# Substitutions in a minibinder against a Bacillaceae DUF1871 protein

The starting design was a 65-residue minibinder whose three helices lay against a mostly helical face of its target, a DUF1871 domain-containing protein from Bacillaceae.

Target sequence: MEGSSSVSMQRKKEIVNKIINDWDPMGLIAMGAREDRYIVEIEQIVDGLYQTDTVDEFAARIKLCLDYSFSTDFSSITCLQVAVLIWEEVNE

Starting design: SPAEEEARLEKELRLEYIKLLDMSKEFMRRFVIEHIGLIKALEAQGKSMVEVLIVLIKMAREQLQ

Predicted complex (target, then binder):
Amino acid sequence: MEGSSSVSMQRKKEIVNKIINDWDPMGLIAMGAREDRYIVEIEQIVDGLYQTDTVDEFAARIKLCLDYSFSTDFSSITCLQVAVLIWEEVNE
Amino acid sequence: SPAEEEARLEKELRLEYIKLLDMSKEFMRRFVIEHIGLIKALEAQGKSMVEVLIVLIKMAREQLQ
């Protein structure tokens, strides 16, 4: 976990915010929602970085968060890809 | 059991895919962004998680070599 202790909570939030908003899982930003539309989910996903030991666990955490928030069944593979993007940026 | 074997295969394929993505940060970012739409399309066609992972792994291997 080299580098994870040197990456601040604020920096992690910035990373997750950019990646989640670029992904726009519900298409809400594309339809005109403000850039803070996913802030609750972003905060939960940041918490997930501190609560998981592997990217695979982190992907499951992202899926749980989004499934719950939007009452849907997000692709576990898509959540894995998003998790990989976040995990690699945070743990560099 | 068949269900246990499929779950084991899925886990093995997920780990292989993660390993391929981890080979370079630049590759990982480009590949993931390029194929987010593909995953959704394959799942809409009724492809299983195993089938989707096999497609992604095959494509990742081809682009890495």

The binder's first helix ran past target V55, D56, L80, Q81 and V84. Its second stretched from target E92, E89 and E88, over L85, to S75, and its third rested on target I77. All structures and binding effects described here were predicted by computation, and none was measured.

Each design was made from the best one so far, the incumbent, and compared with it. Substitutions always refer to the binder.

## K25Q

K25, on the binder's second helix, formed a salt bridge with target E92. With glutamine there, the design ranked lower than the start. It could not be placed reliably on the target, so the contacts do not establish that losing the bridge was the cause.

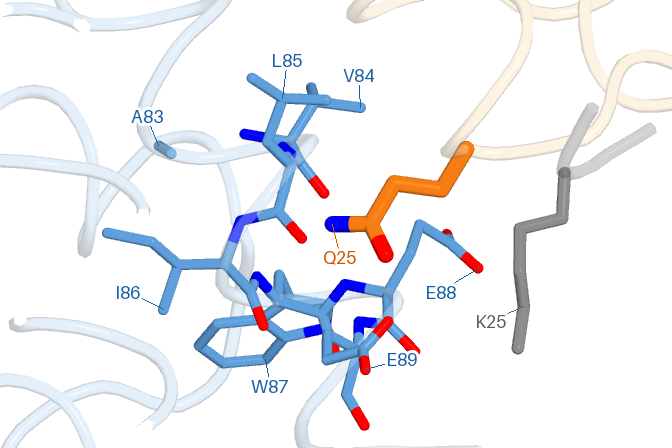
K25Q laid onto the starting pose near target V84, E88 and E89, with the old side chain gray, the new one orange and target residues blue. Only one of the repeated predictions is pictured each time, with dashes for its possible hydrogen bonds; the text follows the consensus of the predictions, so the two can differ.

## R29E

One turn along, binder R29 leaned on target L85 and paired with E89. Reversing its charge was expected to hurt. No dependable pose emerged, but a glutamate facing target E89 would plausibly turn attraction into repulsion.

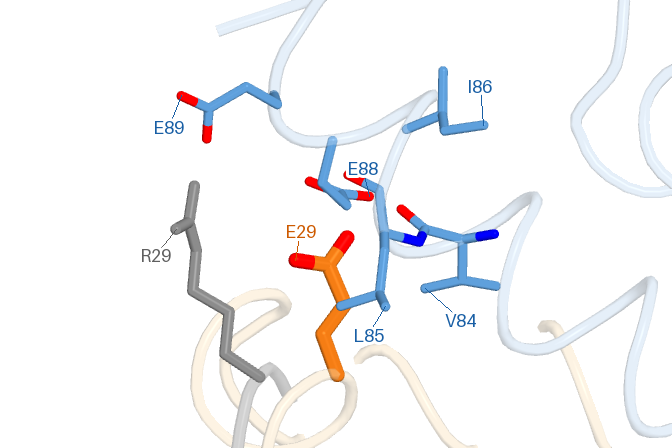
R29E laid onto the starting pose, beside target L85, E88 and E89.

## E43D

Binder E43, farther down the second helix, hydrogen-bonded to S75 in a target loop. The aspartate design scored below the incumbent, and its placement was uncertain. Aspartate keeps the charge but is one carbon shorter, which suggests that reach mattered.

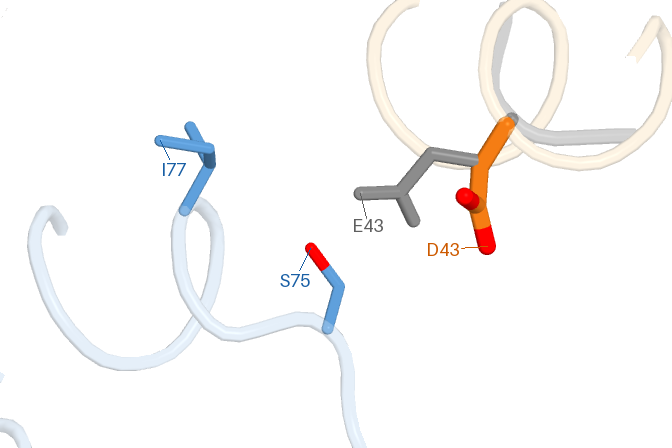
E43D with target S75 and I77.

## I18K

On the first helix, binder I18 nestled against target V55 and L80. Lysine weakened the modelled interaction. The model settled on no clear arrangement, though putting a charge against two hydrophobic side chains is a likely cost.

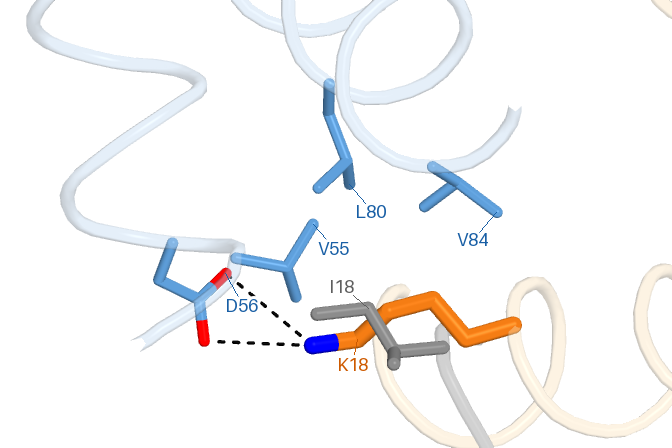
I18K among target V55, D56, L80 and V84.

## R14H

Binder R14, also on the first helix, made a salt bridge to target D56 and lay against L80. Histidine ranked lower and gave no trustworthy pose. Being shorter and mostly uncharged, it probably could not replace arginine as a partner for the aspartate.

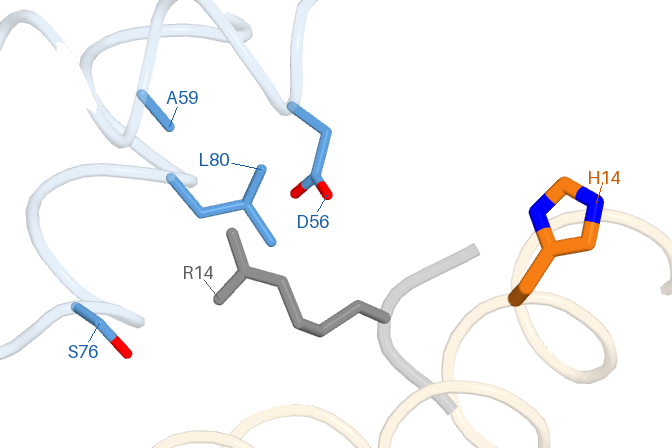
R14H laid onto the starting pose near target D56, A59 and L80.

## L21H

L21 of the binder's first helix touched target V84. A histidine in its place scored below the incumbent. Its contacts could not be assigned with confidence, but a polar ring presumably suited the valine less well than leucine did.

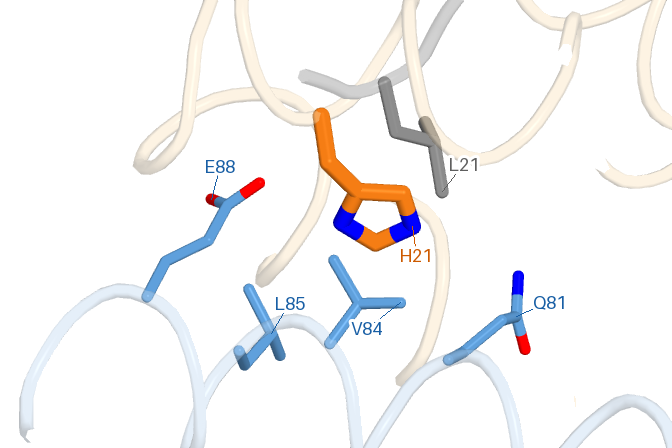
L21H with target Q81, V84, L85 and E88.

## I36P

Binder I36, midway along the second helix, only grazed target Q81. Proline was expected to hurt, and the start remained the incumbent. The complex was poorly defined, possibly because proline, which cannot donate a backbone hydrogen bond, disturbed the middle of the helix.

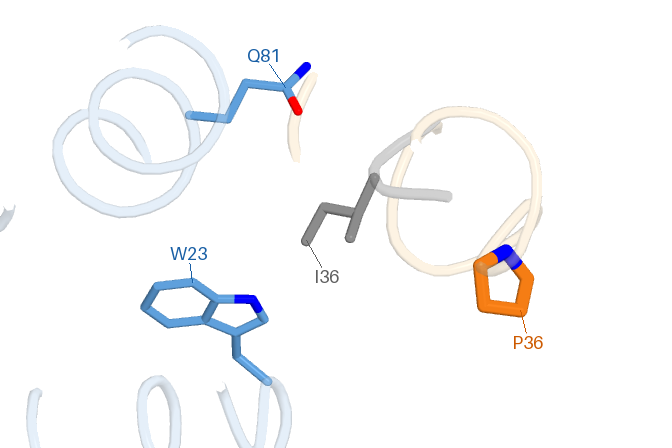
I36P laid onto the starting pose beside target W23 and Q81.

## D22T

At the end of the first helix, binder D22 sat close to target E88, another negative charge. The threonine design scored far above the start and became the incumbent.

T22 rested against target E88, and binder K25 gained a hydrogen bond to that residue's backbone, while binder I39 lost contact with target Q81. Relief of charge repulsion is the likeliest explanation, since a small neutral side chain can approach an acidic patch more easily than aspartate can.

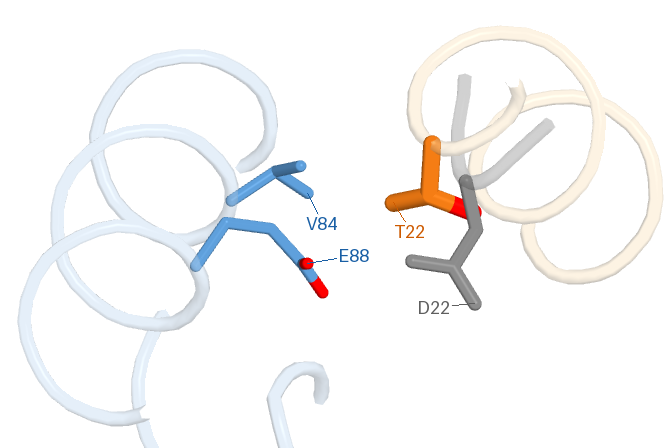
D22T with target V84 and E88.

## M28I

Binder M28, on the second helix, spanned target V84, L85 and E88. Isoleucine ranked about level with the incumbent and was not kept. It held the two hydrophobic contacts and lost the one with E88, while binder I36 picked up target W23. Covering the valine and leucine may have been enough.

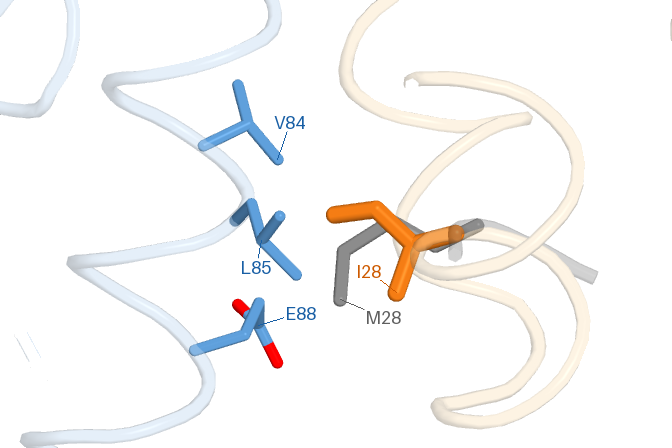
M28I against target V84, L85 and E88.

## E43S

Serine replaced binder E43, the hydrogen-bond partner of target S75. The modelled interaction got weaker. S43 made no lasting contact with the target, and a new contact between binder I36 and target W23 did not compensate. Like aspartate, serine was probably too short.

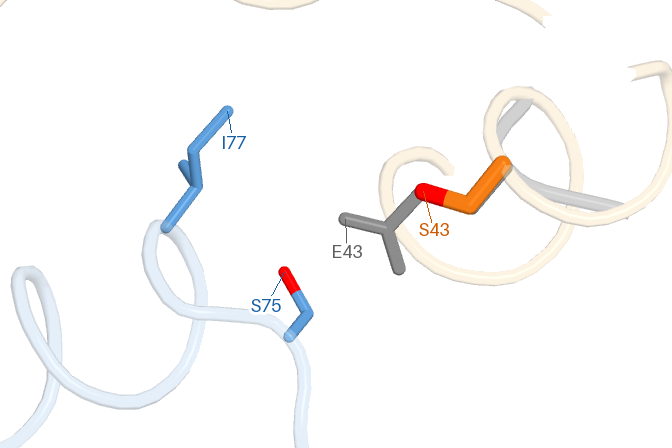
E43S near target S75 and I77.

## I36Y

In the incumbent, binder I36 only brushed target W23 and Q81. Tyrosine ranked higher and was carried forward alongside D22T. Its ring lay against target W23, T78 and V82, suggesting that a longer side chain suited a site where isoleucine fell short, although those particular contacts need not have been the cause.

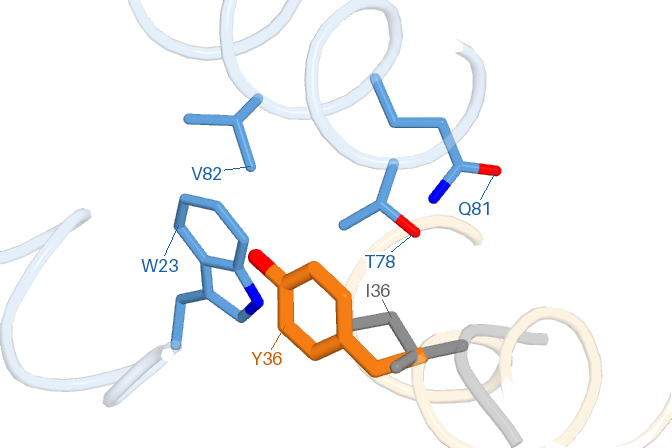
I36Y with target W23, T78, Q81 and V82.

## E43P

Binder E43 now leaned on target S75 as well as hydrogen-bonding to it. The proline design scored far below the incumbent.

P43 scarcely reached the serine. Binder Y36 lost target T78 and V82, and binder I18 lost target V84, though binder I39 gained target T78. Such scattered changes suggest that proline distorted the helix in addition to removing the hydrogen bond.

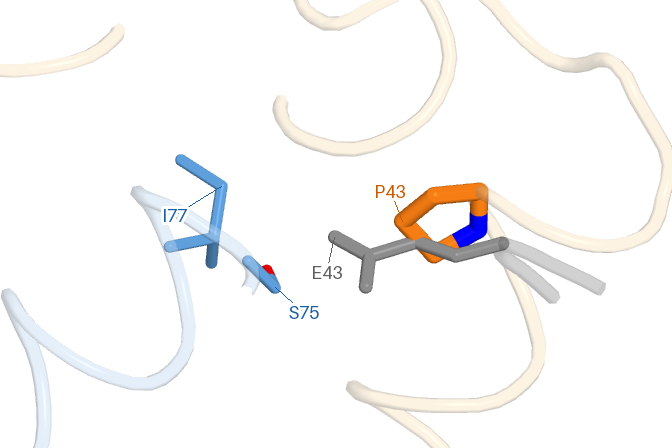
E43P beside target S75 and I77.

## M49N

On the third helix, binder M49 rested on target I77. Asparagine was expected to help, making D22T+I36Y+M49N the incumbent. N49 touched the same isoleucine, so the contacts do not explain the gain. A compact polar residue may simply have fitted this edge of the interface better.

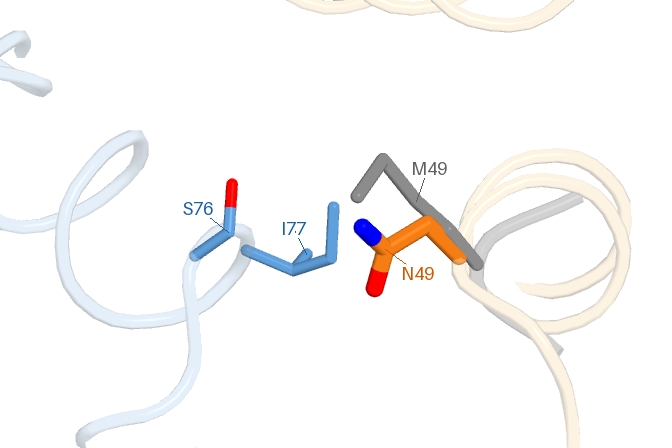
M49N with target S76 and I77.

## N49W

Binder N49, lying against target I77, was next exchanged for tryptophan. The modelled interaction got much weaker, and asparagine stayed.

W49 kept the isoleucine contact and added a hydrogen bond to target S76, but binder L53 came away from target I77 and binder I39 from target Q81. The bulky ring probably wedged the surfaces apart, costing more than its new bond returned.

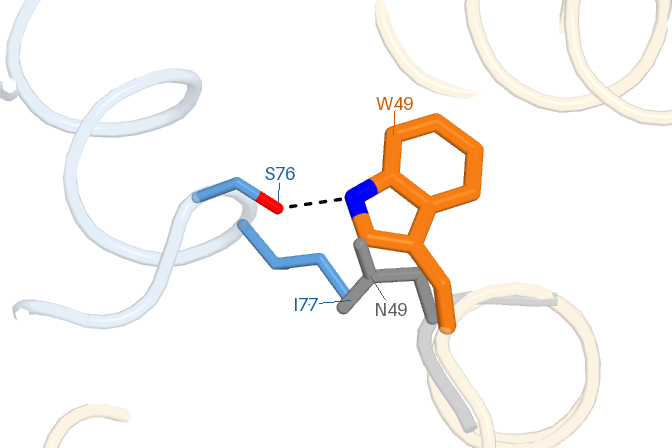
N49W next to target S76 and I77.

## K25P

Binder K25 touched target E88, hydrogen-bonded to its backbone and formed a salt bridge with target E92. Proline scored about the same as the incumbent and was not adopted.

P25 had no stable target contact, so the lysine's interactions appeared dispensable in this background. Proline is often tolerated near the start of a helix, where this one sat. Glutamine had been tested with binder D22 still present, when a nearby positive charge may have mattered more.

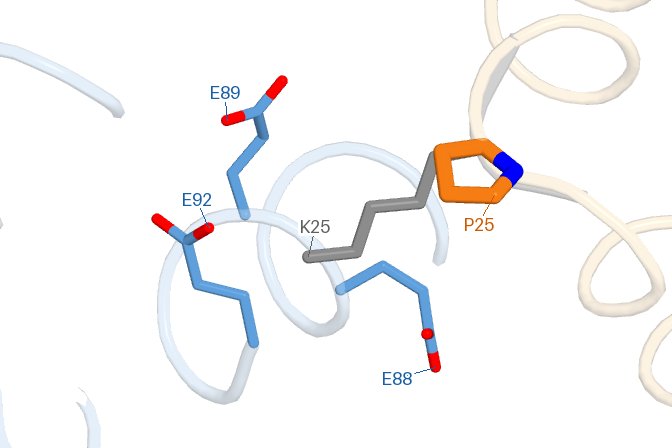
K25P with target E88, E89 and E92.

## Y36R

Binder Y36 covered target W23, T78 and V82. Arginine left the ranking essentially unchanged, and tyrosine was retained.

R36 found no steady partner, and packing was also lost between binder Y17 and target Q81 and between binder E43 and target S75. The contacts do not account for the tie, which cautions against crediting tyrosine's earlier gain to its ring contacts alone.

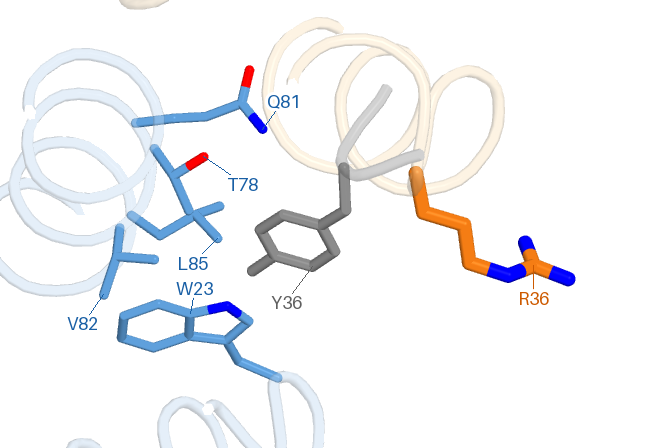
Y36R near target W23, T78, Q81 and V82.

## M28R

Arginine replaced binder M28, which lay across target V84, L85 and E88. It was expected neither to help nor to hurt, so methionine stayed.

R28 kept target L85 and E88, gave up V84 and formed a salt bridge with E92. Meanwhile, binder K25 lost its hydrogen bond and packing with target E88. The gains and losses may have cancelled.

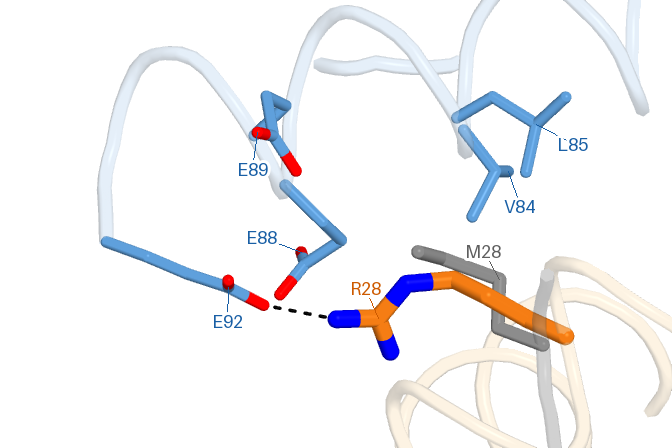
M28R with target V84, L85, E88 and E92.

## I39L

Binder I39, on the second helix, touched target I77 and Q81. The leucine design ranked alongside the incumbent and did not replace it.

L39 contacted target I77 and T78, while binder Y36 lost target W23, T78 and V82. Binder K11 gained a salt bridge to target D56, binder I18 reached that same aspartate, and binder K25 settled against target E92. The binder seemed to shift, trading contacts with no net benefit.

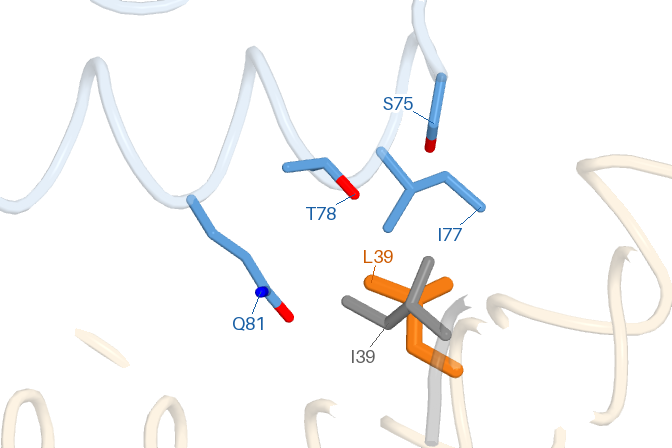
I39L among target I77, T78 and Q81.

## D22T+I36Y+M49N

The best design overall carried D22T+I36Y+M49N. It ranked far higher than the start, and its interface was predicted with confidence.

Final design: SPAEEEARLEKELRLEYIKLLTMSKEFMRRFVIEHYGLIKALEAQGKSNVEVLIVLIKMAREQLQ

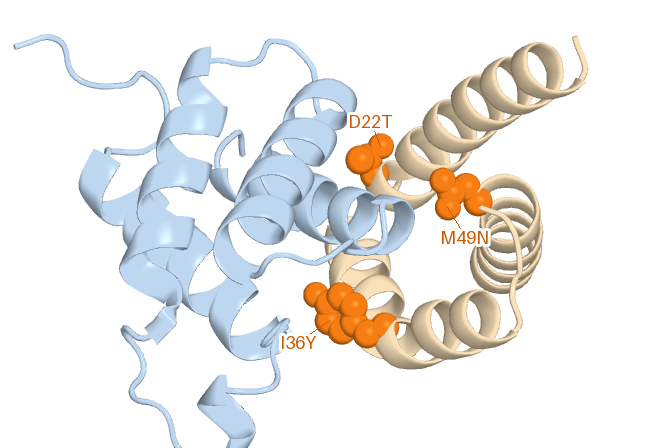
The whole final complex, with the target pale blue, the binder pale orange and the side chains that differ from the start as orange spheres.

## What this target wants from a binder

The predictions favored hydrophobic side chains across the middle of the site, with binder I18 on target V55 and L80 and binder L21 on target V84. Binder Y17, V32, V52 and L53 also lined the interface but were never varied.

Around that center, they favored respecting the target's negative charges: arginines at binder positions 14 and 29 facing target D56 and E89, and neutral threonine at 22 beside target E88. Toward the other end of the second and third helices, they preferred glutamate at binder position 43, long enough to reach target S75, and compact asparagine at 49. At binder position 36, tyrosine outranked isoleucine, and arginine did about as well. Binder positions 28 and 39 tolerated the substitutions tried, while 25 gave mixed results.

The predictions argued against acidic residues facing target E88 and E89, charged or polar replacements at binder positions 18 and 21, shorter side chains at 43, a bulky ring at 49, and proline in the second helix beyond its opening turn.